# Side-chain changes in a nanobody against a GCN5-like acetyltransferase

A proline sits in a helix of the target, just where the starting nanobody's CDR1 and CDR2 side chains meet its surface. The target is a GCN5-like N-acetyltransferase from Halobacteriales. Structures and outcomes here are computed rather than measured, with every verdict on binding drawn from a predicted score for the interface.

Target sequence: MIREAREGESEAVMRVLEGALLESDPDAVRGAIDRGDVLVAREAGHVRGALVLDGNRVAAVAVARRHRAKGLGSALIERAGERGVLIADFRPAVRPFYESLGFEIECEETRSDGTERRYRGRLGGQDS

Starting nanobody: EVQLVESGGGLVQPGGSLRLSCAASGSTISDGIMAWYRQAPGKGRELVAGISEDDKTVYADSVKGRFTISRDNAKNTLYLQMNSLRPEDTAVYYCAFTPETLSPNSDPDYWGQGTLVTVSS

Predicted starting complex, target first:
Amino acid sequence: MIREAREGESEAVMRVLEGALLESDPDAVRGAIDRGDVLVAREAGHVRGALVLDGNRVAAVAVARRHRAKGLGSALIERAGERGVLIADFRPAVRPFYESLGFEIECEETRSDGTERRYRGRLGGQDS
Amino acid sequence: EVQLVESGGGLVQPGGSLRLSCAASGSTISDGIMAWYRQAPGKGRELVAGISEDDKTVYADSVKGRFTISRDNAKNTLYLQMNSLRPEDTAVYYCAFTPETLSPNSDPDYWGQGTLVTVSS
């Protein structure tokens, strides 16, 4: 089940993000939940996935059980896309995931400080 | 421990073909994103081709139509078929594995040692 995170779920969201090696500020996560910017994927009473938005940008997404029968990562992205166009700026390693979800690459950038190439992808809002 | 071992590199004439293999152990490669990267002398490492857990593929523009990524989950092995090779394809090719994390900022957790491909006249 995919829905917006509730006030009492900030620690569960933090655990999913930290398990995916994403550093997260607890106050920022609580603020994002209050704004309705966090979606959760729940299975068997547990938060198994989380997606954090910054406006229309995917700021973070983590799924504990990728490619299980539930398809939690794609479900989170699809639900977020019901709000309108999504933007993701992502590193090359996860390009196959984002393209498999329908993101179209708009541009590529190599940062001047020597960091690896990044892609900007757009997922258009769907009419139905 | 996850280990990735590339093979199949070598010297080839322009227009030729090579098939790279990456044998994985210590992990099930269908549980994450597998990819081929390359690094030419004096250049940064770049994505060549990737394959998702759902067998969706991506390719760098410079190799589309010439290279094909595939994997055999029963053999836990990743492949890169390289056709119509050009001198600019000369590089060390690396197999990479990104398990379980799909965050936009994720990098591969595991890398092979690389296999050299030289395309020269």
């Amino acid at each position: 089940m995919i829905r917006e995170a509730r006030e009492g779920e900030s620690e569960a969201v933090m655990r999913v993000l930290e398990g995916a090696l994403l550093e997260s500020d607890p106050d920022a996560v609580r603020g994002a939940i209050d704004r309705g910017d966090v979606l959760v994927a729940r299975e068997a009473g547990h938060v198994r996935g989380a997606l954090v938005l910054d406006g229309n940008r995917v700021a973070a997404v983590a799924v504990a059980r990728r490619h299980r029968a539930k398809g939690l990562g794609s479900a989170l992205i699809e639900r977020a896309g019901e709000r309108g166009v999504l933007i993701a700026d992502f590193r090359p390693a996860v390009r196959p995931f984002y393209e498999s979800l329908g993101f179209e690459i708009e541009c590529e950038e190599t940062r001047s400080d020597g960091t690896e190439r990044r892609y900007r992808g757009r997922l258009g809002g769907q009419d139905s | 421990e996850v280990q990735l071992v590339e093979s199949g590199g070598g010297l080839v004439q322009p227009g030729g073909s090579l098939r790279l293999s990456c044998a994985a152990s210590g992990s099930t490669i269908s549980d994450g994103i597998m990819a081929w990267y390359r690094q030419a002398p004096g250049k940064g490492r770049e994505l060549v081709a990737g394959i998702s857990e759902d067998d969706k593929t991506v390719y760098a523009d410079s190799v589309k139509g010439r290279f094909t990524i595939s994997r055999d989950n029963a053999k836990n092995t990743l492949y890169l078929q390289m056709n119509s090779l050009r001198p600019e394809d000369t590089a060390v090719y690396y197999c990479a594995f990104t398990p379980e994390t799909l965050s936009p900022n994720s990098d591969p957790d595991y890398w092979g040692q690389g296999t050299l491909v030289t395309v020269s006249s």

Numbering is sequential along each chain and follows no antibody scheme. The proline is target Pro96, touched by binder Ile33, Ser52 and Val58. In CDR3, binder Leu102 rests against target Phe97, Pro104 lies against target Phe90 and Tyr98, and Asp107 pairs with target Arg91. Each round modifies the incumbent, meaning the best design so far.

## Round 1: L102K

L102K scores below the starting design. Binder Leu102 leans on target Phe97 while its backbone hydrogen-bonds to target Tyr98, but the lysine variant cannot be placed reliably. A charged amine is probably a poor substitute for a branched hydrocarbon beside that ring.

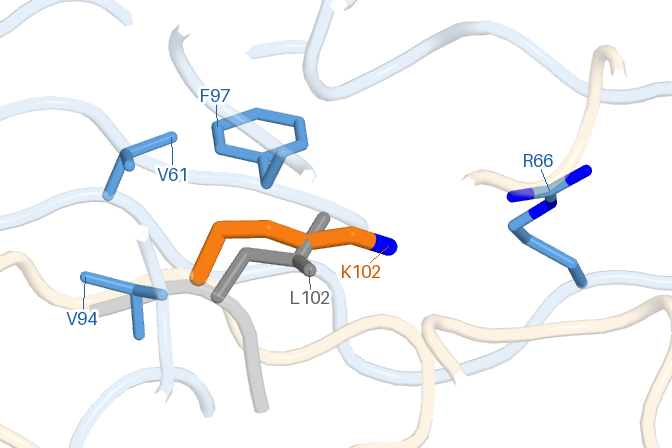
L102K, with the old side chain in gray, the new one in orange, and target Val61, Arg66, Val94 and Phe97 in blue. Dashes in these pictures mark polar contacts in a single prediction; the discussion ignores those that don't recur across predictions.

## Round 2: S103F+P104S

S103F+P104S is predicted to destabilize the complex. Binder Ser103 touches target Leu22 and shares a backbone hydrogen bond with target Val61. Pro104 makes a similar bond to target Arg91 and nestles against target Val58, Phe90 and Tyr98. No convincing pose emerges for the variant, and either added bulk or lost proline rigidity could be responsible.

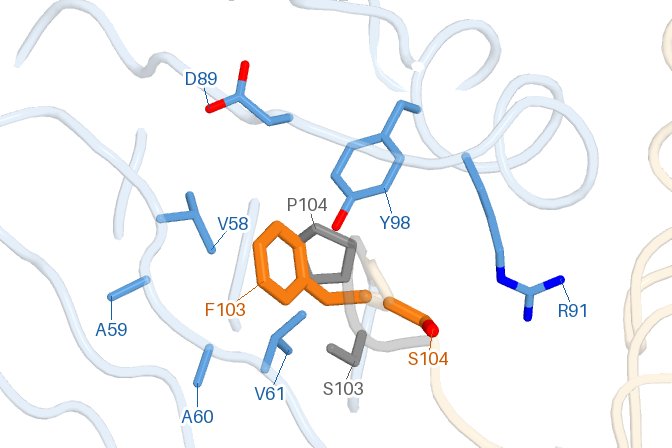
S103F+P104S near target Val58, Val61, Arg91 and Tyr98.

## Round 3: P99L

With P99L, the nanobody is less likely to bind, by the model. Binder Pro99 has no lasting contact with the target and the variant's placement is uncertain, so contacts do not explain this result. The proline may help shape CDR3.

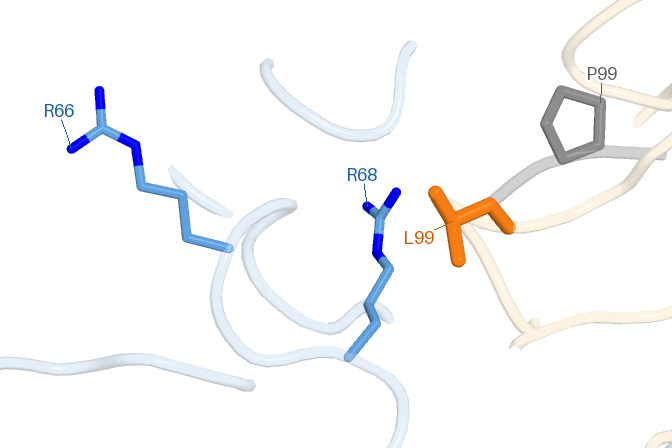
P99L with target Arg66 and Arg68.

## Round 4: E100N

E100N scores about level with the starting design, which remains the incumbent. Binder Glu100 only grazes target Val63, whereas asparagine sits against target Ala20 in a shifted pose.

Binder Asp31 and Leu47 gain contact with target Arg65 and Ala93, respectively, and Tyr37 hydrogen-bonds to target Arg91. Meanwhile, binder Ile33 and Ser52 leave target Pro96, and binder Val58 leaves target Arg95. The gains and losses seem to cancel.

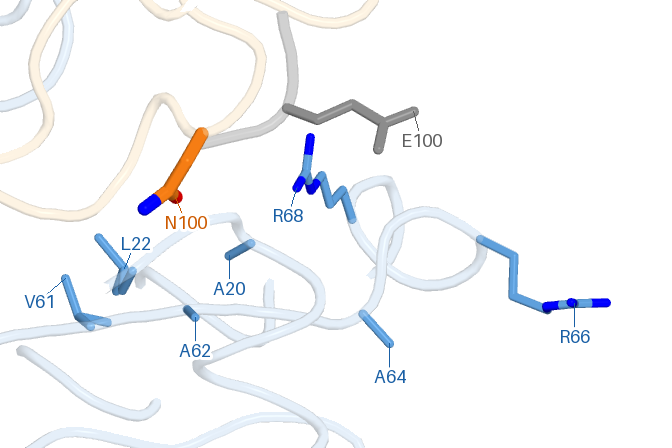
E100N among target Ala20, Leu22, Val61 and Arg68.

## Round 5: G50R+D107F

G50R+D107F is inferior by the score. Binder Gly50 lies just within reach of target Pro96, and Asp107 forms a salt bridge with target Arg91. Arginine may crowd the former site, while phenylalanine cannot keep the charge pair. The variant has no dependable pose, and the two effects cannot be separated.

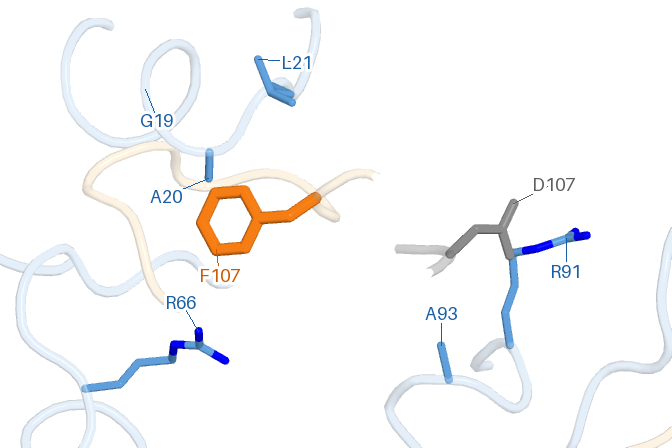
D107F, laid onto the incumbent's pose, near target Ala20, Arg91 and Ala93.

## Round 6: D54V+L102Y

D54V+L102Y scores far above the starting design and becomes the incumbent. Binder Tyr102 keeps leucine's contact with target Phe97 and the backbone hydrogen bond to target Tyr98, and it also reaches target Val61, Ala62, Val63 and Gly73. Its broad ring appears to cover a mostly nonpolar surface that leucine leaves open.

Binder Val54 just brushes target Ser100, where aspartate makes no consistent contact, and Ser103 loses its backbone bond to target Val61. The contacts point toward the tyrosine, but neither change is tested alone, so the credit belongs to the pair.

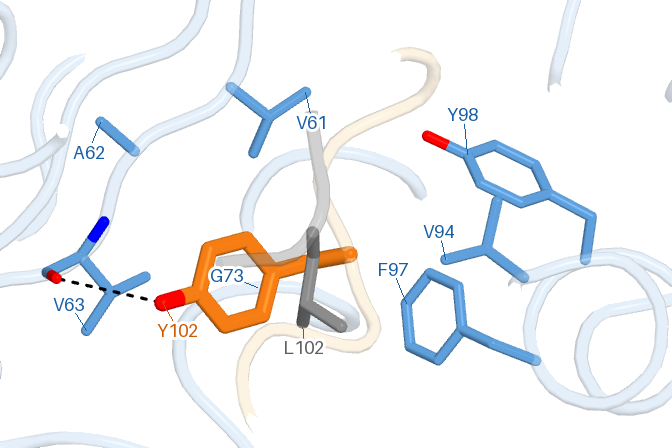
L102Y among target Val61, Ala62, Val63, Gly73, Phe97 and Tyr98.

## Round 7: Y102F+P104R

By the model, Y102F+P104R is far less likely to bind than the incumbent. Phenylalanine keeps the ring of binder Tyr102 but drops its hydroxyl. Arginine puts a long, charged chain where Pro104 meets target Phe90 and Tyr98. That looks like the harsher substitution, although the variant yields no trustworthy structure to confirm it.

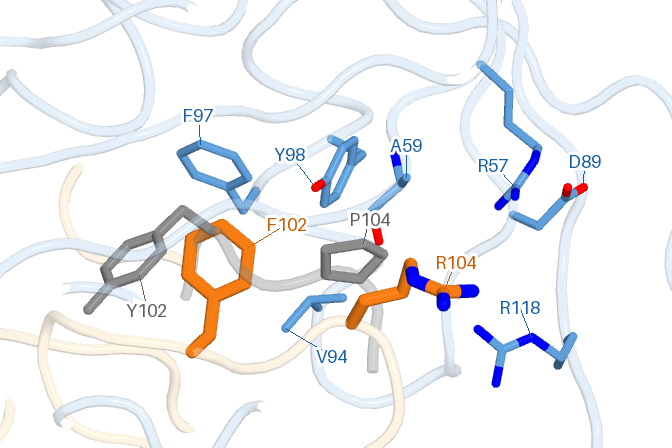
Y102F+P104R, superimposed on the incumbent's pose, with target Asp89, Phe97, Tyr98 and Arg118.

## Round 8: K56L

K56L is predicted to destabilize the complex greatly. Binder Lys56, in CDR2, lies along target Glu99 and Ser100, and with leucine the nanobody finds no clear placement. A purely nonpolar side chain may suit this polar stretch of helix poorly.

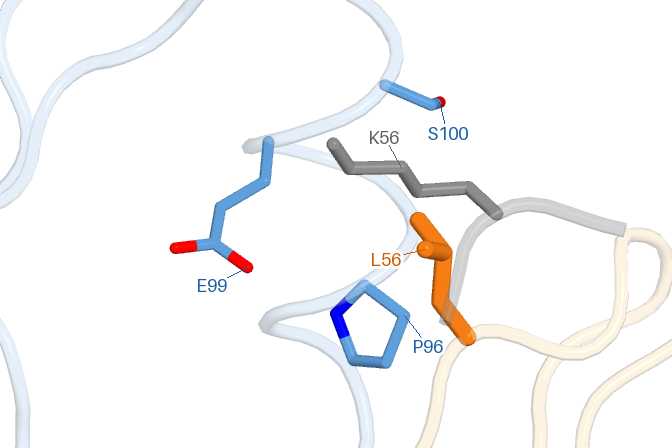
K56L beside target Pro96, Glu99 and Ser100.

## Round 9: T101F

T101F is superior by the score and joins D54V+L102Y in the incumbent. Both threonine and phenylalanine at this CDR3 position touch target Phe97. Since the partner stays the same, the gain plausibly comes from a larger, aromatic surface meeting the target's ring.

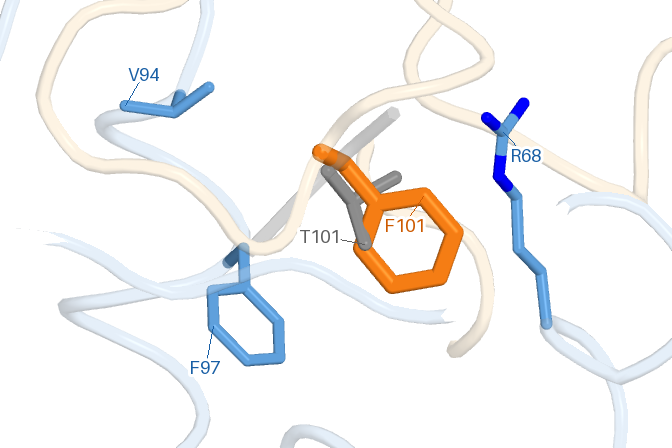
T101F with target Arg68, Val94 and Phe97.

## Round 10: G50D+S103L

G50D+S103L scores far below the incumbent. Binder Gly50 skims target Pro96, and Ser103 now makes only glancing contact with target Val61, Val94 and Tyr98. Light contact need not mean spare room, and either larger side chain might obstruct the fit. The variant's pose is too uncertain to tell.

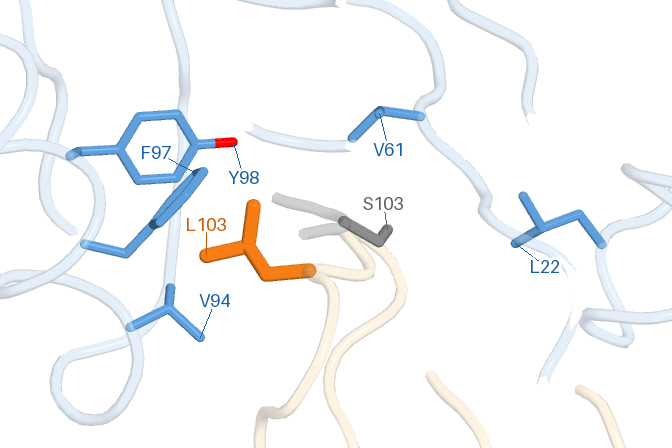
S103L near target Leu22, Val61, Val94 and Tyr98.

## Round 11: Y102S+P104V

The score rates Y102S+P104V as greatly inferior. In the incumbent, binder Tyr102 spans target Val61, Val63, Arg68, Gly73 and Phe97, a surface serine is too small to cover. Valine keeps position 104 nonpolar but lacks proline's backbone constraint. Either loss could explain why no credible complex is predicted.

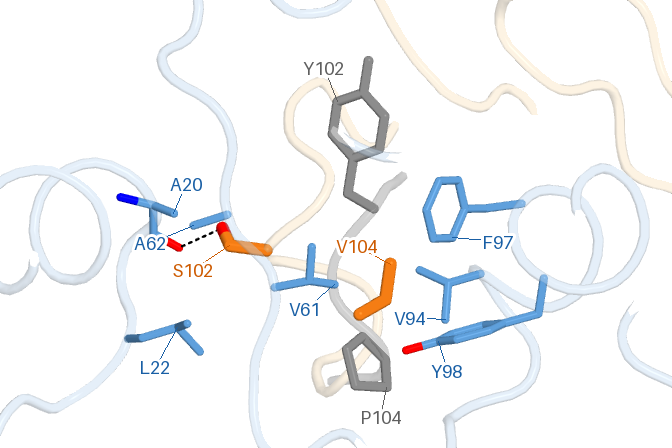
Y102S+P104V with target Val61, Ala62, Phe97 and Tyr98.

## Round 12: N105S

N105S makes the nanobody much less likely to bind, by the model. Binder Asn105 hydrogen-bonds to Arg118 on a target strand, while the serine variant has no well-defined pose. Serine can also accept a hydrogen bond, but it is shorter, so reach and geometry probably matter beyond polarity alone.

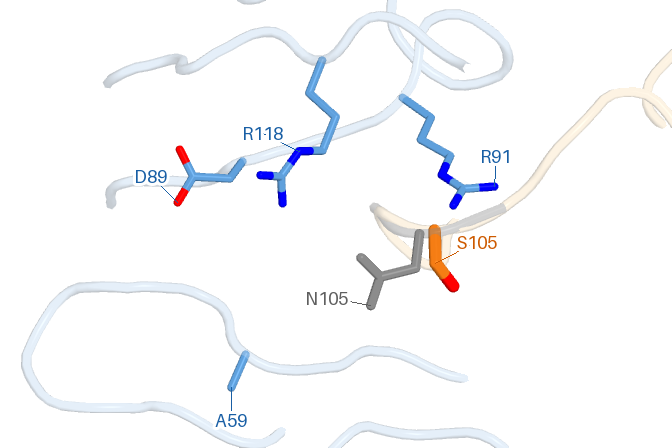
N105S near target Asp89, Arg91 and Arg118.

## Round 13: Y102L+P104S

Y102L+P104S is predicted to destabilize the complex severely. Returning binder position 102 to leucine presumably gives up tyrosine's reach toward target Val61, Val63 and Gly73. Serine at 104 removes the ring that meets target Phe90 and Tyr98. The new contacts cannot be read with confidence, and the blame cannot be divided.

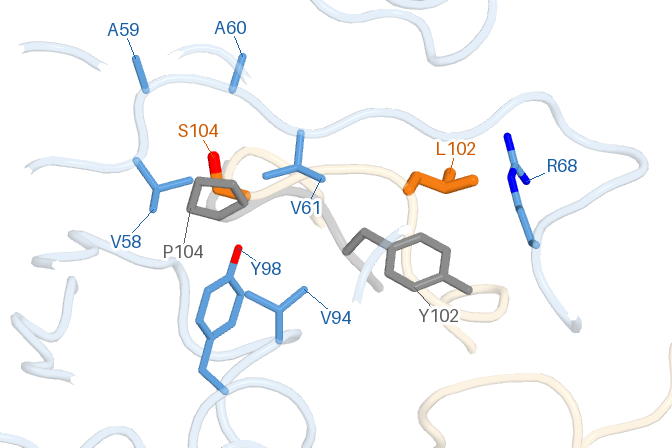
Y102L+P104S, overlaid on the incumbent's pose, near target Val58, Val61, Arg68 and Tyr98.

## Round 14: D107Y

D107Y scores below the incumbent. Binder Asp107 forms a salt bridge with target Arg91, whereas tyrosine lies against that arginine and target Glu116. Binder Asn105 also gains a backbone hydrogen bond to Arg91. Apparently these additions do not repay the lost charge pair.

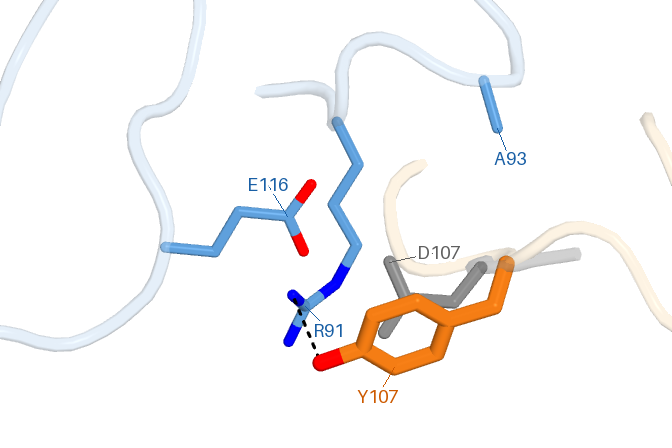
D107Y beside target Arg91, Ala93 and Glu116.

## Round 15: P104M+P108V

P104M+P108V is far inferior by the score. Binder Pro104 sits against target Phe90 and Tyr98 with its backbone bonded to target Arg91, and Pro108 rests on target Ala93. Both replacements are hydrophobic, yet the variant cannot be positioned with confidence. This suggests that the shape or stiffness of at least one proline matters.

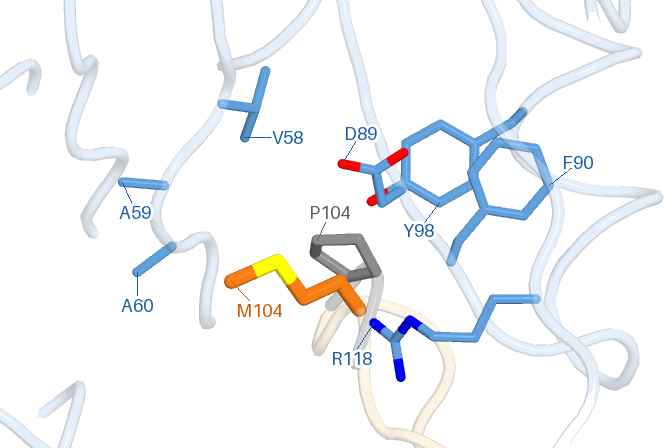
P104M among target Val58, Phe90, Tyr98 and Arg118.

## Round 16: K56Y

K56Y is predicted to stabilize the complex and is carried forward. Binder Tyr56 touches target Glu99 and Ser100, just as lysine does, so a positive charge is evidently not required. Unlike leucine, both lysine and tyrosine combine long reach with a polar tip, which may be what this surface favors. The ring could add broader packing.

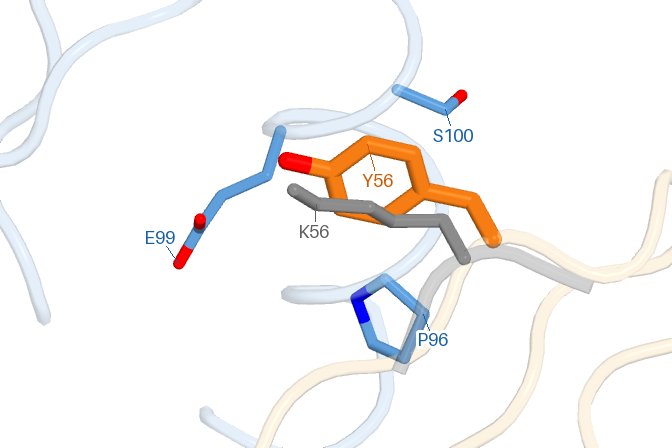
K56Y alongside target Pro96, Glu99 and Ser100.

## Round 17: G50D

On its own, G50D scores far below the incumbent. Binder Gly50 only just meets target Pro96, and the aspartate variant has no reliable pose. A carboxylate may be both too large and too polar next to that ring. This change could account for round 10 by itself, leaving the effect of S103L unknown.

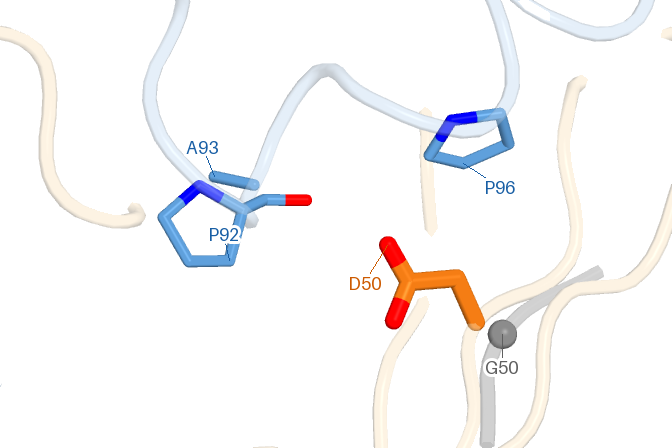
G50D near target Pro92, Ala93 and Pro96.

## Round 18: E53F

By the model, E53F is far less likely to bind, and the incumbent stands. Binder Glu53 has only marginal contact with target Phe97. Phenylalanine instead meets target Lys70, as does neighboring Val54, and binder Pro104 picks up target Ala59.

However, binder Glu100 loses its salt bridge with target Arg68, and Tyr102 loses contact with target Arg68 and Gly73. The new CDR2 contacts seem to come at the expense of more valuable ones in CDR3.

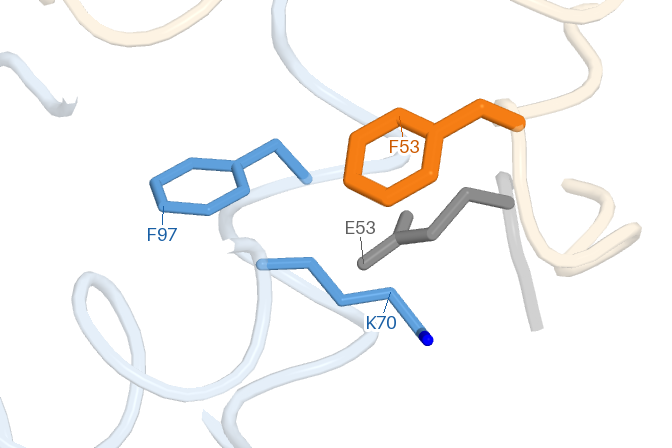
E53F with target Lys70 and Phe97.

## The final design: D54V+K56Y+T101F+L102Y

The best design overall is the incumbent from round 16. It scores far above the start, though its predicted interface is only moderately confident.

Final nanobody: EVQLVESGGGLVQPGGSLRLSCAASGSTISDGIMAWYRQAPGKGRELVAGISEVDYTVYADSVKGRFTISRDNAKNTLYLQMNSLRPEDTAVYYCAFTPEFYSPNSDPDYWGQGTLVTVSS

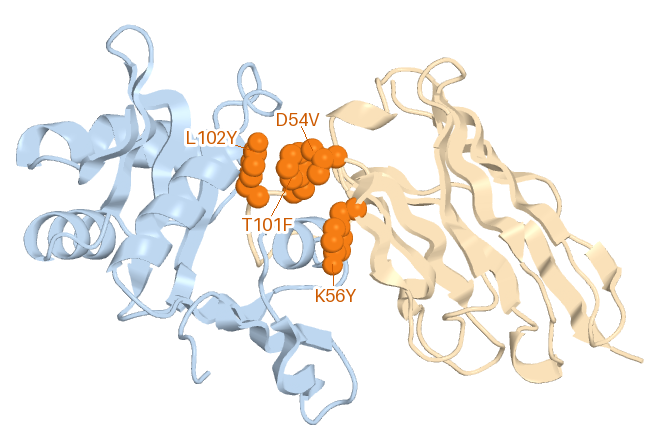
The whole final complex, with the target in pale blue, the binder in pale orange and the side chains of D54V+K56Y+T101F+L102Y as orange spheres.

## What this target wants from a binder

The predictions favor aromatic CDR3 side chains around target Phe97. Binder Phe101 helps as a single change. Tyr102, which arrives together with Val54, extends toward target Val61, Val63 and Gly73 and hydrogen-bonds to the backbone of target Arg68. Proline appears well suited to binder position 104, against target Phe90 and Tyr98. Every variant replacing it scores lower, although each also carries a second change.

Around that core, the model prefers polar partners for the target's arginines: binder Asn105 for Arg118 and Asp107 for Arg91. Binder Glu100 pairs with target Arg68 in the final design, though asparagine does about as well there in the starting one.

Along the target helix, binder Ile33, Ser52 and Val58 cover Pro96. The predictions favor keeping glycine at nearby binder position 50, and placing a long side chain with a polar tip at 56, where tyrosine is the best of those tried.

The predictions argue against lysine at binder position 102, aspartate at 50, leucine at 56 or 99, and serine at 105. They also disfavor phenylalanine at 53 and tyrosine at 107, where an added ring brings new contacts but the interface loses a salt bridge.